The target is a carrier domain-containing protein from Actinomycetes.

Target sequence: MTDDELGRRVRAMVGEMSPLGPREALPEHRMTEDLGFDSLATVELTTALEEEFGLEPIDEESAMDVLTVADLVELVRSSGAVTH

Starting minibinder sequence: PPSAEEFAEEVREILERIANAKDEKEYKRLMRILSKLMKLIKLVSEDTYRSIAKMVIEFLKRMPKAQ

Structure prediction before any mutation:
């Protein structure tokens, strides 16, 4: 899976799981301020990403440091999603 | 950061879903989500974690096991 494809798939899941209802998730969108993710919704999303991409568990400290959708894509990539 | 009250509301929500889990797979998935949320709460505030953990323990003790 290419890096561009990974980003698109992650963004699709983020948009689909937005607590504000389904919407487009752009790389610059902030998870909380723009897309409404609270702590539970964020944990639900990272759990879904782990399942979808077969990731190593995303630790909670790393998840807390995510500000934007682009940051989340990078976290997913570093957690073992990208095949190359 | 979320307040103690906001965290408590989130934990109550996931606990209700656990109580209504339809099978063992769903139960295990929801318990994993709860575990991750509790770890996050502890990173933010040890005092909030301790208060909420007491609520979680009491809820789980009272939960029916049959499904």
């Amino acid at each position: 899976m290419t890096d561009d494809e990974l980003g698109r798939r992650v963004r699709a899941m983020v948009g689909e799981m937005s607590p504000l209802g389904p919407r487009e998730a752009l790389p610059e969108h902030r998870m909380t301020e723009d897309l409404g993710f609270d702590s539970l919704a964020t944990v639900e999303l990272t759990t879904a990403l782990e399942e979808e991409f077969g990731l190593e568990p995303i630790d909670e400290e790393s998840a807390m440091d995510v500000l934007t959708v682009a940051d989340l894509v990078e976290l997913v990539r570093s957690s073992g999603a990208v095949t190359h | 950061p979320p307040s103690a009250e906001e965290f408590a509301e989130e934990v109550r929500e996931i606990l209700e879903r656990i109580a209504n889990a339809k099978d063992e797979k769903e139960y295990k998935r929801l318990m994993r989500i709860l575990s991750k949320l509790m770890k996050l709460i502890k990173l933010v505030s040890e005092d909030t974690y301790r208060s909420i953990a007491k609520m979680v323990i009491e809820f789980l003790k009272r939960m029916p096991k049959a499904q």

All structures here, and all verdicts on whether binding rises, falls or holds, are computed rather than measured.

Is Lys36Arg likely to strengthen binding? Lys36, on the binder's second helix, rests against the target's Val43, hydrogen-bonds to its Thr47 and forms a salt bridge with its Glu50.

Yes, the prediction improves, and this mutant becomes the current lead. Arg36 keeps those contacts, adds packing and a salt bridge with target Glu60, and hydrogen-bonds to the backbone of target Ile58. Elsewhere, binder Ile14 settles against target Leu40, while binder Arg29, Lys39 and Leu43 lose some packing. Arginine's broad guanidinium group can serve more partners at once than lysine's amine, which probably suits this acidic patch.

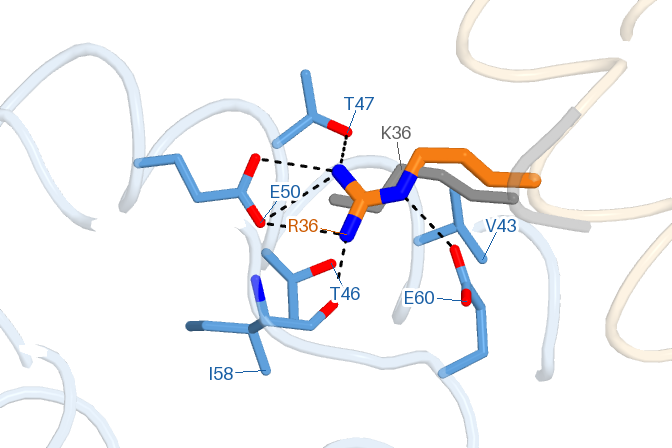
Lys36Arg, with the old side chain in gray, the new one in orange, and target Val43, Thr46, Thr47, Glu50, Ile58 and Glu60 in blue. Each close-up shows one of several predicted models, with close polar atoms joined by dashes; only those that persist from model to model count as bonds in the text.

Is the mutant with Phe7His and Ile14Trp worth pursuing for binding? On the binder's first helix, Phe7 grazes target Ser39 and Ile14 lies against target Leu40.

No, it is predicted to bind worse, so the lead stands. His7 hydrogen-bonds to target Ser39, and Trp14 covers target Leu40 and Glu44. However, binder Glu10 loses a hydrogen bond to the target's Ser39 backbone, and binder Glu13 comes off target Leu40. The new contacts may come at the expense of better ones, though neither swap can be blamed alone.

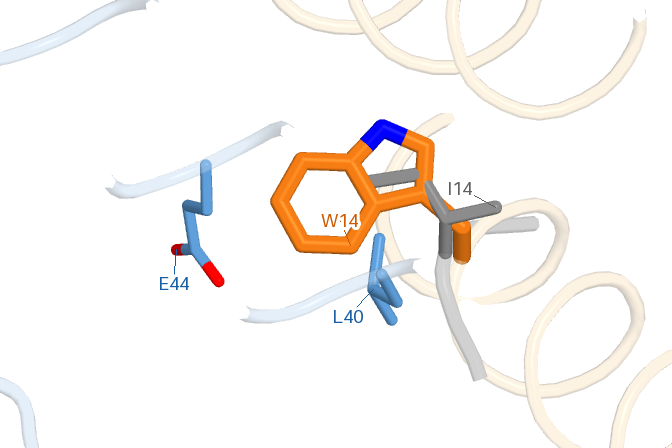
Ile14Trp beside target Leu40 and Glu44.

What is your best estimate for Arg17His with Arg29Glu: stronger, weaker or preserved binding? Binder Arg17, on the first helix, forms a salt bridge with target Glu44, and binder Arg29, on the second, forms one with target Glu51.

Much weaker, by this estimate, and both swaps are dropped. The mutant cannot be placed reliably on the target, so its contacts are unknown. Histidine is shorter and mostly uncharged, and glutamate would face another acid, so the pair plausibly removes attraction while adding repulsion.

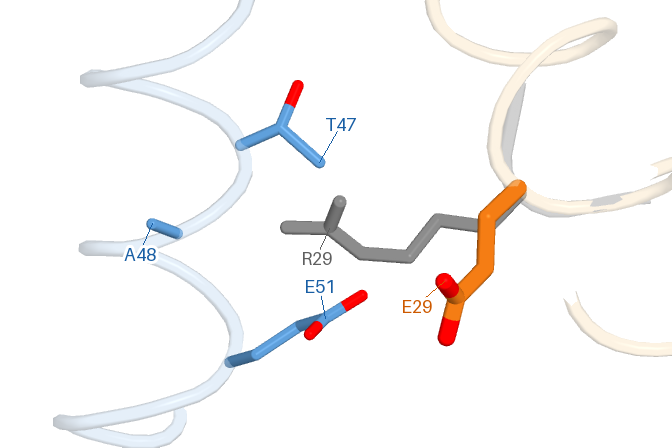
Arg29Glu near target Thr47, Ala48 and Glu51.

Are Arg36Lys and Leu43Pro together likely to strengthen binding? Binder Arg36 spans target Val43, Thr47, Glu50, Ile58 and Glu60, while Leu43, further along the same helix, only brushes target Glu61.

No, they are predicted to weaken it greatly, and the lead is unchanged. Lys36 keeps the salt bridges but loses the hydrogen bonds to target Thr47 and Ile58, and binder Glu10 loses contacts with target Asp38 and Ser39. The lysine undoes the earlier gain, and proline may add to the cost by distorting the helix.

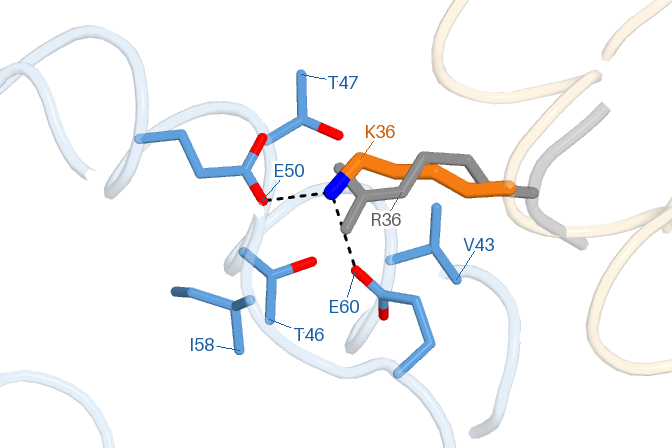
Arg36Lys among target Val43, Thr46, Thr47, Glu50, Ile58 and Glu60.

Is Arg36Tyr with Leu40Lys worth pursuing? This replaces the same arginine along with the binder's own Leu40, which sits a turn away against target Ser39, Glu60 and Met64.

No, predicted binding is far worse, and the pair is set aside. No dependable model of the complex emerges. Tyrosine cannot form arginine's salt bridges, and lysine would bring a charge next to the target's nonpolar Met64, so either could be responsible.

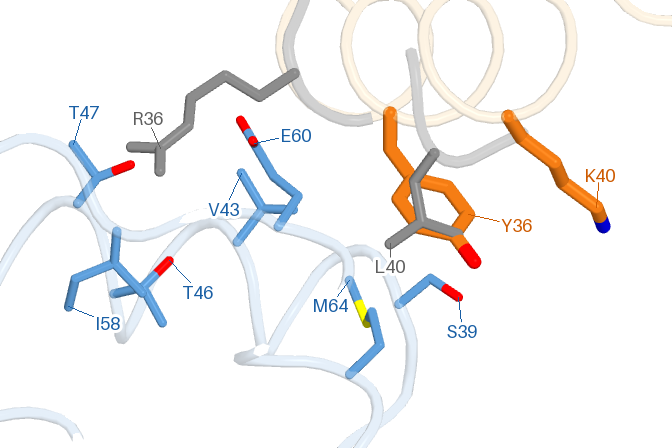
Arg36Tyr and Leu40Lys with target Ser39, Val43, Thr47, Ile58, Glu60 and Met64.

Would you expect Glu10Thr with Ile33Glu to strengthen, weaken or preserve binding? Glu10, on the binder's first helix, lies across target Asp38, Ser39 and Leu40 and hydrogen-bonds to the backbone of the latter two, despite the like charge of Asp38. Ile33, on its second helix, presses against target Val43 and Glu44.

They weaken it severely, by this estimate, and are not kept. The binder's position is uncertain, which leaves only chemistry as a guide. Threonine is probably too short for those backbone bonds, and Glu33 would put an acid on a nonpolar spot beside target Glu44.

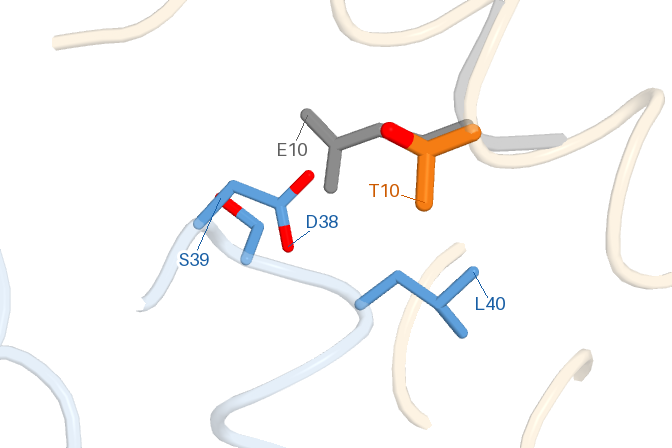
Glu10Thr, overlaid on the earlier design's pose, with target Asp38, Ser39 and Leu40.

Is Ile33Glu likely to strengthen binding when paired with Leu37Ala? Binder Ile33 covers target Val43 and Glu44, and Leu37, a turn along, covers target Ser39 and Leu40.

No, a large loss is predicted, and the lead stays. Again the model finds no trustworthy arrangement. Charging one hydrophobic side chain and shrinking the other probably strips the cover from the target's Leu40 and Val43.

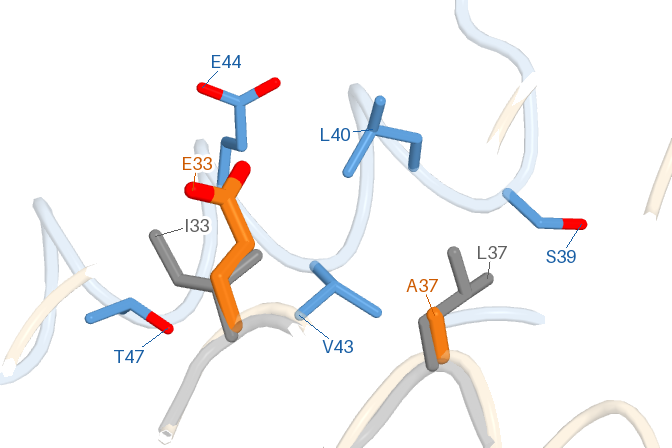
Ile33Glu and Leu37Ala, overlaid on the earlier design's pose, with target Ser39, Leu40, Val43, Glu44 and Thr47.

Is the Arg32Phe mutant worth pursuing? Arg32, on the binder's second helix, forms a salt bridge with target Glu50.

Not for binding, which is predicted to stay about the same, so the lead keeps its arginine. Phe32 gives up the bridge and leans on target Thr47, while binder Lys39 regains contact with target Glu60. The packing may offset the loss, or the bridge may matter little because binder Arg36 also engages target Glu50.

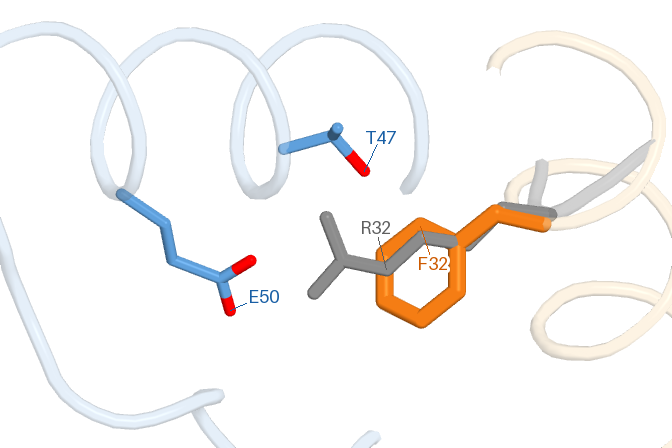
Arg32Phe beside target Thr47 and Glu50.

What is your estimate for Pro2Ile: does it strengthen, weaken or preserve binding? Pro2 lies in a loop at the start of the binder and makes only glancing contact with target Ser39.

It weakens binding greatly, by this estimate, and is discarded. Ile2 touches the serine just as lightly, but binder Glu10 loses its hydrogen bond to the target's Ser39 backbone. The local contacts do not explain so large a drop, although the rigid proline might help position the first helix.

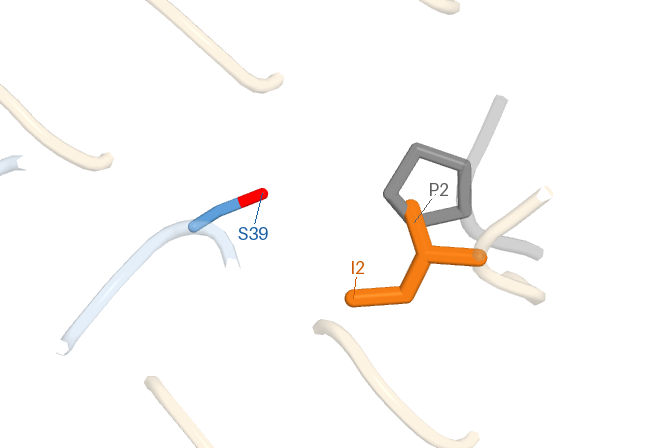
Pro2Ile near target Ser39.

Is Leu37Phe likely to strengthen binding? Leu37, on the binder's second helix, fits against target Ser39 and Leu40.

No, it is predicted to weaken it sharply, so leucine stays. Phe37 touches the same residues, but binder Glu10 loses its backbone hydrogen bonds to both, along with its packing on target Ser39. The bulkier ring probably crowds the site, suggesting that shape matters here as well as hydrophobicity.

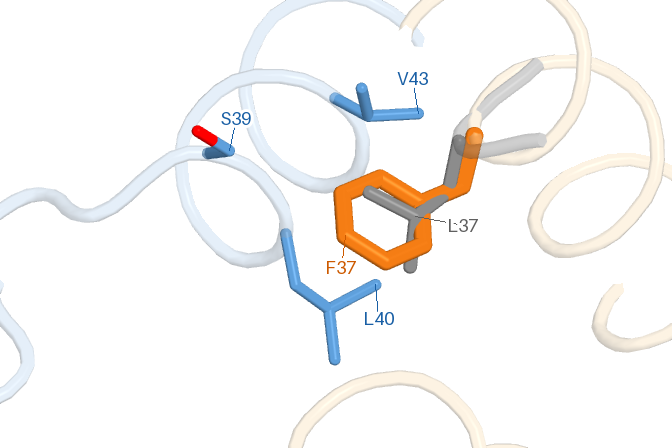
Leu37Phe with target Ser39, Leu40 and Val43.

Is Glu10Phe with Glu13Leu worth pursuing? Binder Glu10 holds the target backbone next to the like-charged Asp38, and Glu13, a turn along the binder's first helix, rests on target Leu40.

No, this mutant is expected to bind far worse and is left behind. Phe10 touches target Asp38 and Leu40, but its ring cannot make the backbone hydrogen bonds. Leu13 hardly reaches target Leu40, and binder Leu37 loses its packing too. Those bonds may be worth more than any relief from repulsion, though the swaps are not tested separately.

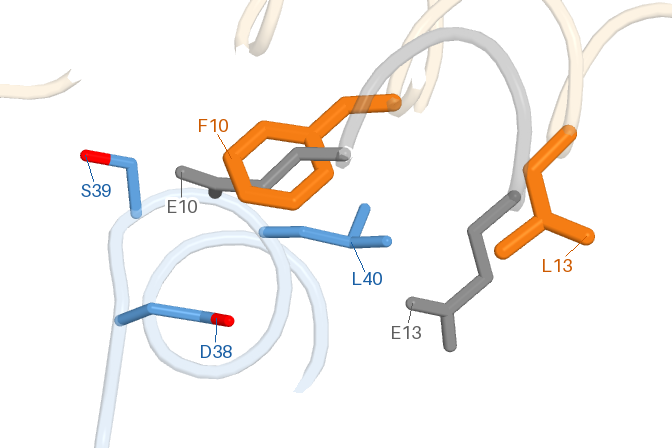
Glu10Phe and Glu13Leu with target Asp38, Ser39 and Leu40.

Do you estimate that Ile33Ser with Leu37Asn strengthens, weakens or preserves binding? Between them, these binder residues cover target Ser39, Leu40, Val43 and Glu44.

The pair weakens it greatly, by this estimate, and the lead holds. The modelled binder settles into no convincing position. As with Ile33Glu and Leu37Ala, the likely cause is the loss of well-fitted hydrophobic side chains at the center of the interface.

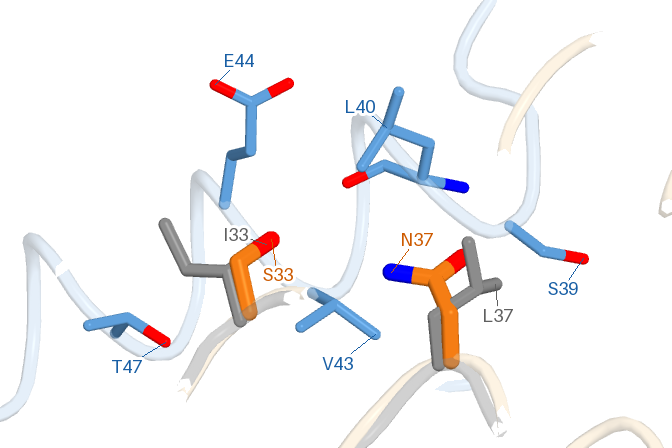
Ile33Ser and Leu37Asn, overlaid on the earlier design's pose, with target Ser39, Leu40, Val43, Glu44 and Thr47.

Are Glu13Arg and Arg17Lys likely to strengthen binding? On the binder's first helix, Glu13 touches target Leu40 and Arg17 pairs with target Glu44.

Yes, binding is predicted to improve, and both swaps join Arg36 in the current lead. Arg13 still touches target Leu40 and adds a salt bridge to target Asp38, while Lys17 maintains the bridge to target Glu44. Binder Arg29 regains packing on target Glu51, and binder Leu40 leaves target Ser39. Replacing an acid with a base near an acidic surface is a plausible reason for the gain, but neither swap is isolated.

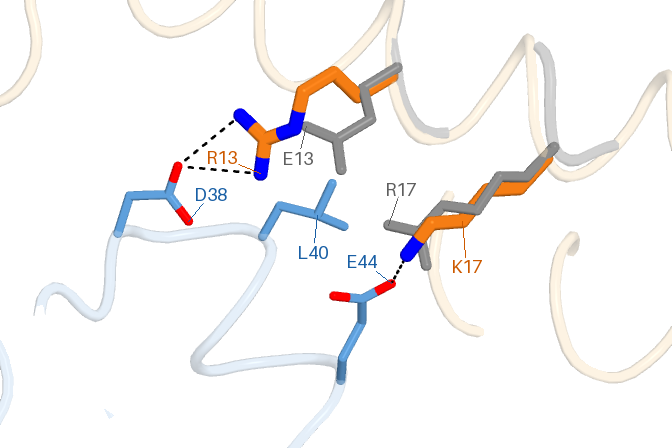
Glu13Arg and Arg17Lys with target Asp38, Leu40 and Glu44.

Is Arg32Tyr with Lys39Val worth pursuing? On the binder's second helix, Arg32 pairs with target Glu50 and Lys39 just skims target Glu60.

Not for binding, as the prediction is essentially unchanged, and neither swap is adopted. Tyr32 trades the salt bridge for contact with target Thr47, Val39 sits against target Glu60, and binder Leu40 returns to target Ser39. As with phenylalanine, position 32 seems to accept a ring in place of a charge.

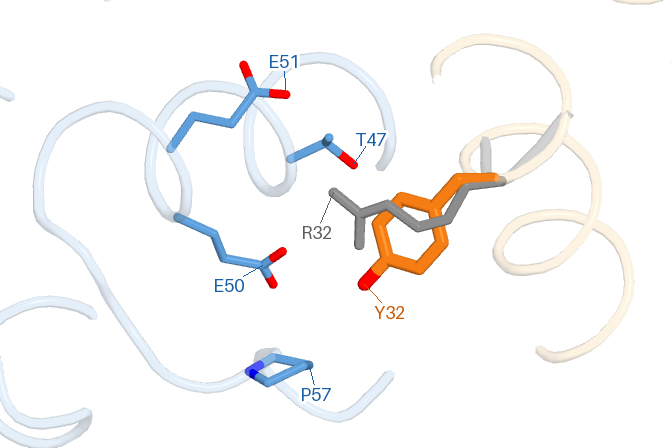
Arg32Tyr with target Thr47, Glu50, Glu51 and Pro57.

What is your best estimate for Phe7Val with Ile14Val: stronger, weaker or preserved binding? Binder Phe7 has only a light contact with target Ser39, and binder Ile14 rests on target Leu40.

Far weaker, by this estimate, so both original residues remain. Val7 makes no lasting contact, while Val14 still reaches target Leu40. Binder Glu10 loses its hold on target Ser39, and binder Arg13 loses its bridge to target Asp38. Valine is smaller and favors helices less, so the pair may unsettle the helix that presents these side chains.

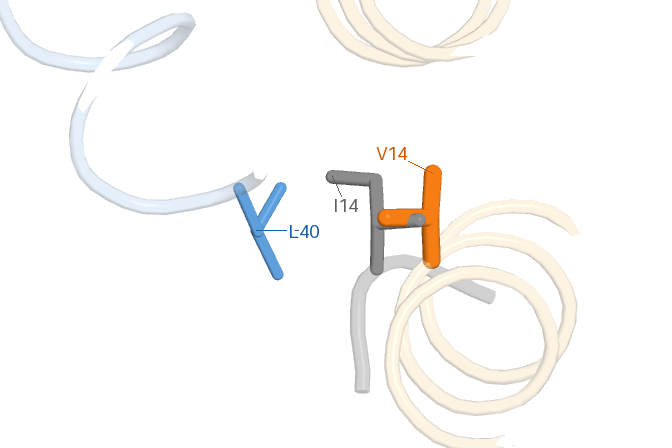
Ile14Val beside target Leu40.

Are Leu40Val and Phe59Lys likely to strengthen binding? The binder's Leu40 lies against target Glu60 and Met64, while Phe59, on its third helix, has no persistent contact with the target.

Yes, the computed binding is better, and this mutant becomes the current lead. Val40 keeps the same partners, Lys59 makes no stable contact, and binder Lys39 now rests on target Glu60. The contacts do not clearly explain the gain. The smaller valine may let the helix sit closer, or the added positive charge may suit the acidic target from a distance.

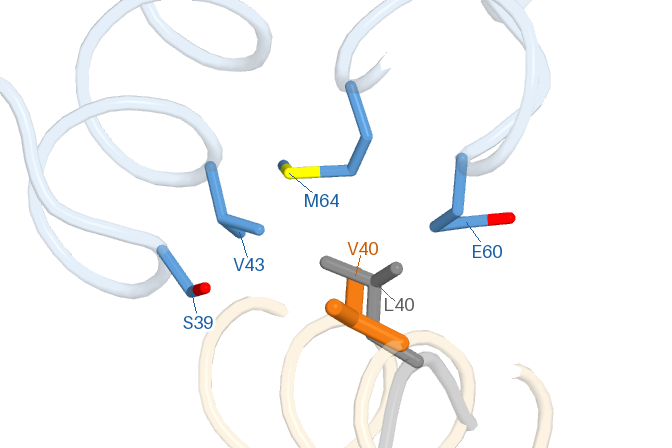
Leu40Val with target Ser39, Val43, Glu60 and Met64.

That lead is the best design overall, carrying Glu13Arg, Arg17Lys, Lys36Arg, Leu40Val and Phe59Lys. It is predicted to bind far better than the starting design, and its interface is modelled with confidence.

Final sequence: PPSAEEFAEEVRRILEKIANAKDEKEYKRLMRILSRLMKVIKLVSEDTYRSIAKMVIEKLKRMPKAQ

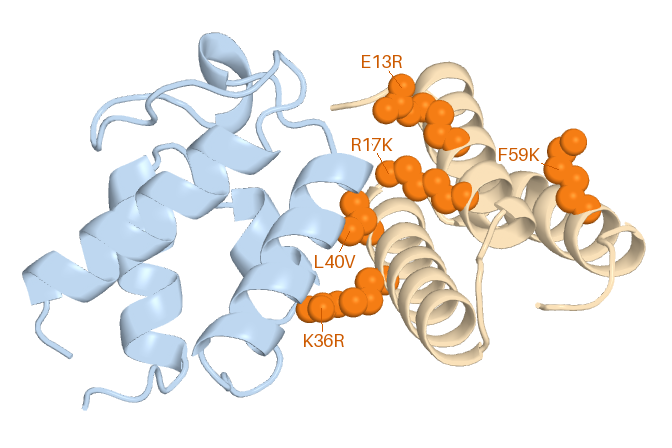
The whole final complex, with the target in pale blue, the binder in pale orange and the side chains that differ from the start as orange spheres.

Against this target, the predictions favor a closely fitted hydrophobic center. Binder Ile14 and Leu37 cover target Leu40, binder Ile33 covers target Val43, and binder Val40 meets target Met64. Beside them, the predictions favor keeping binder Glu10, which hydrogen-bonds to the target's Ser39 and Leu40 backbone. Every mutant seen to lose either bond fares worse.

Around that center, they favor positive side chains facing the target's acids. The clearest case is arginine at binder position 36, which reaches target Thr47, Glu50, Glu60 and the Ile58 backbone. Binder Lys17 pairs with target Glu44, and binder Arg29 with target Glu51. Binder Arg13 rests on target Leu40, although its bridge to target Asp38 does not appear in the final model. Binder position 32 is more forgiving, accepting arginine, phenylalanine or tyrosine.

The predictions disfavor phenylalanine at binder position 37 and isoleucine in place of Pro2. With less certainty, because these swaps come in pairs, they also argue against polar or very small residues at binder positions 33 and 37, an acid at 29, lysine at 40, proline within the second helix, and replacing the binder's Phe7 and Ile14.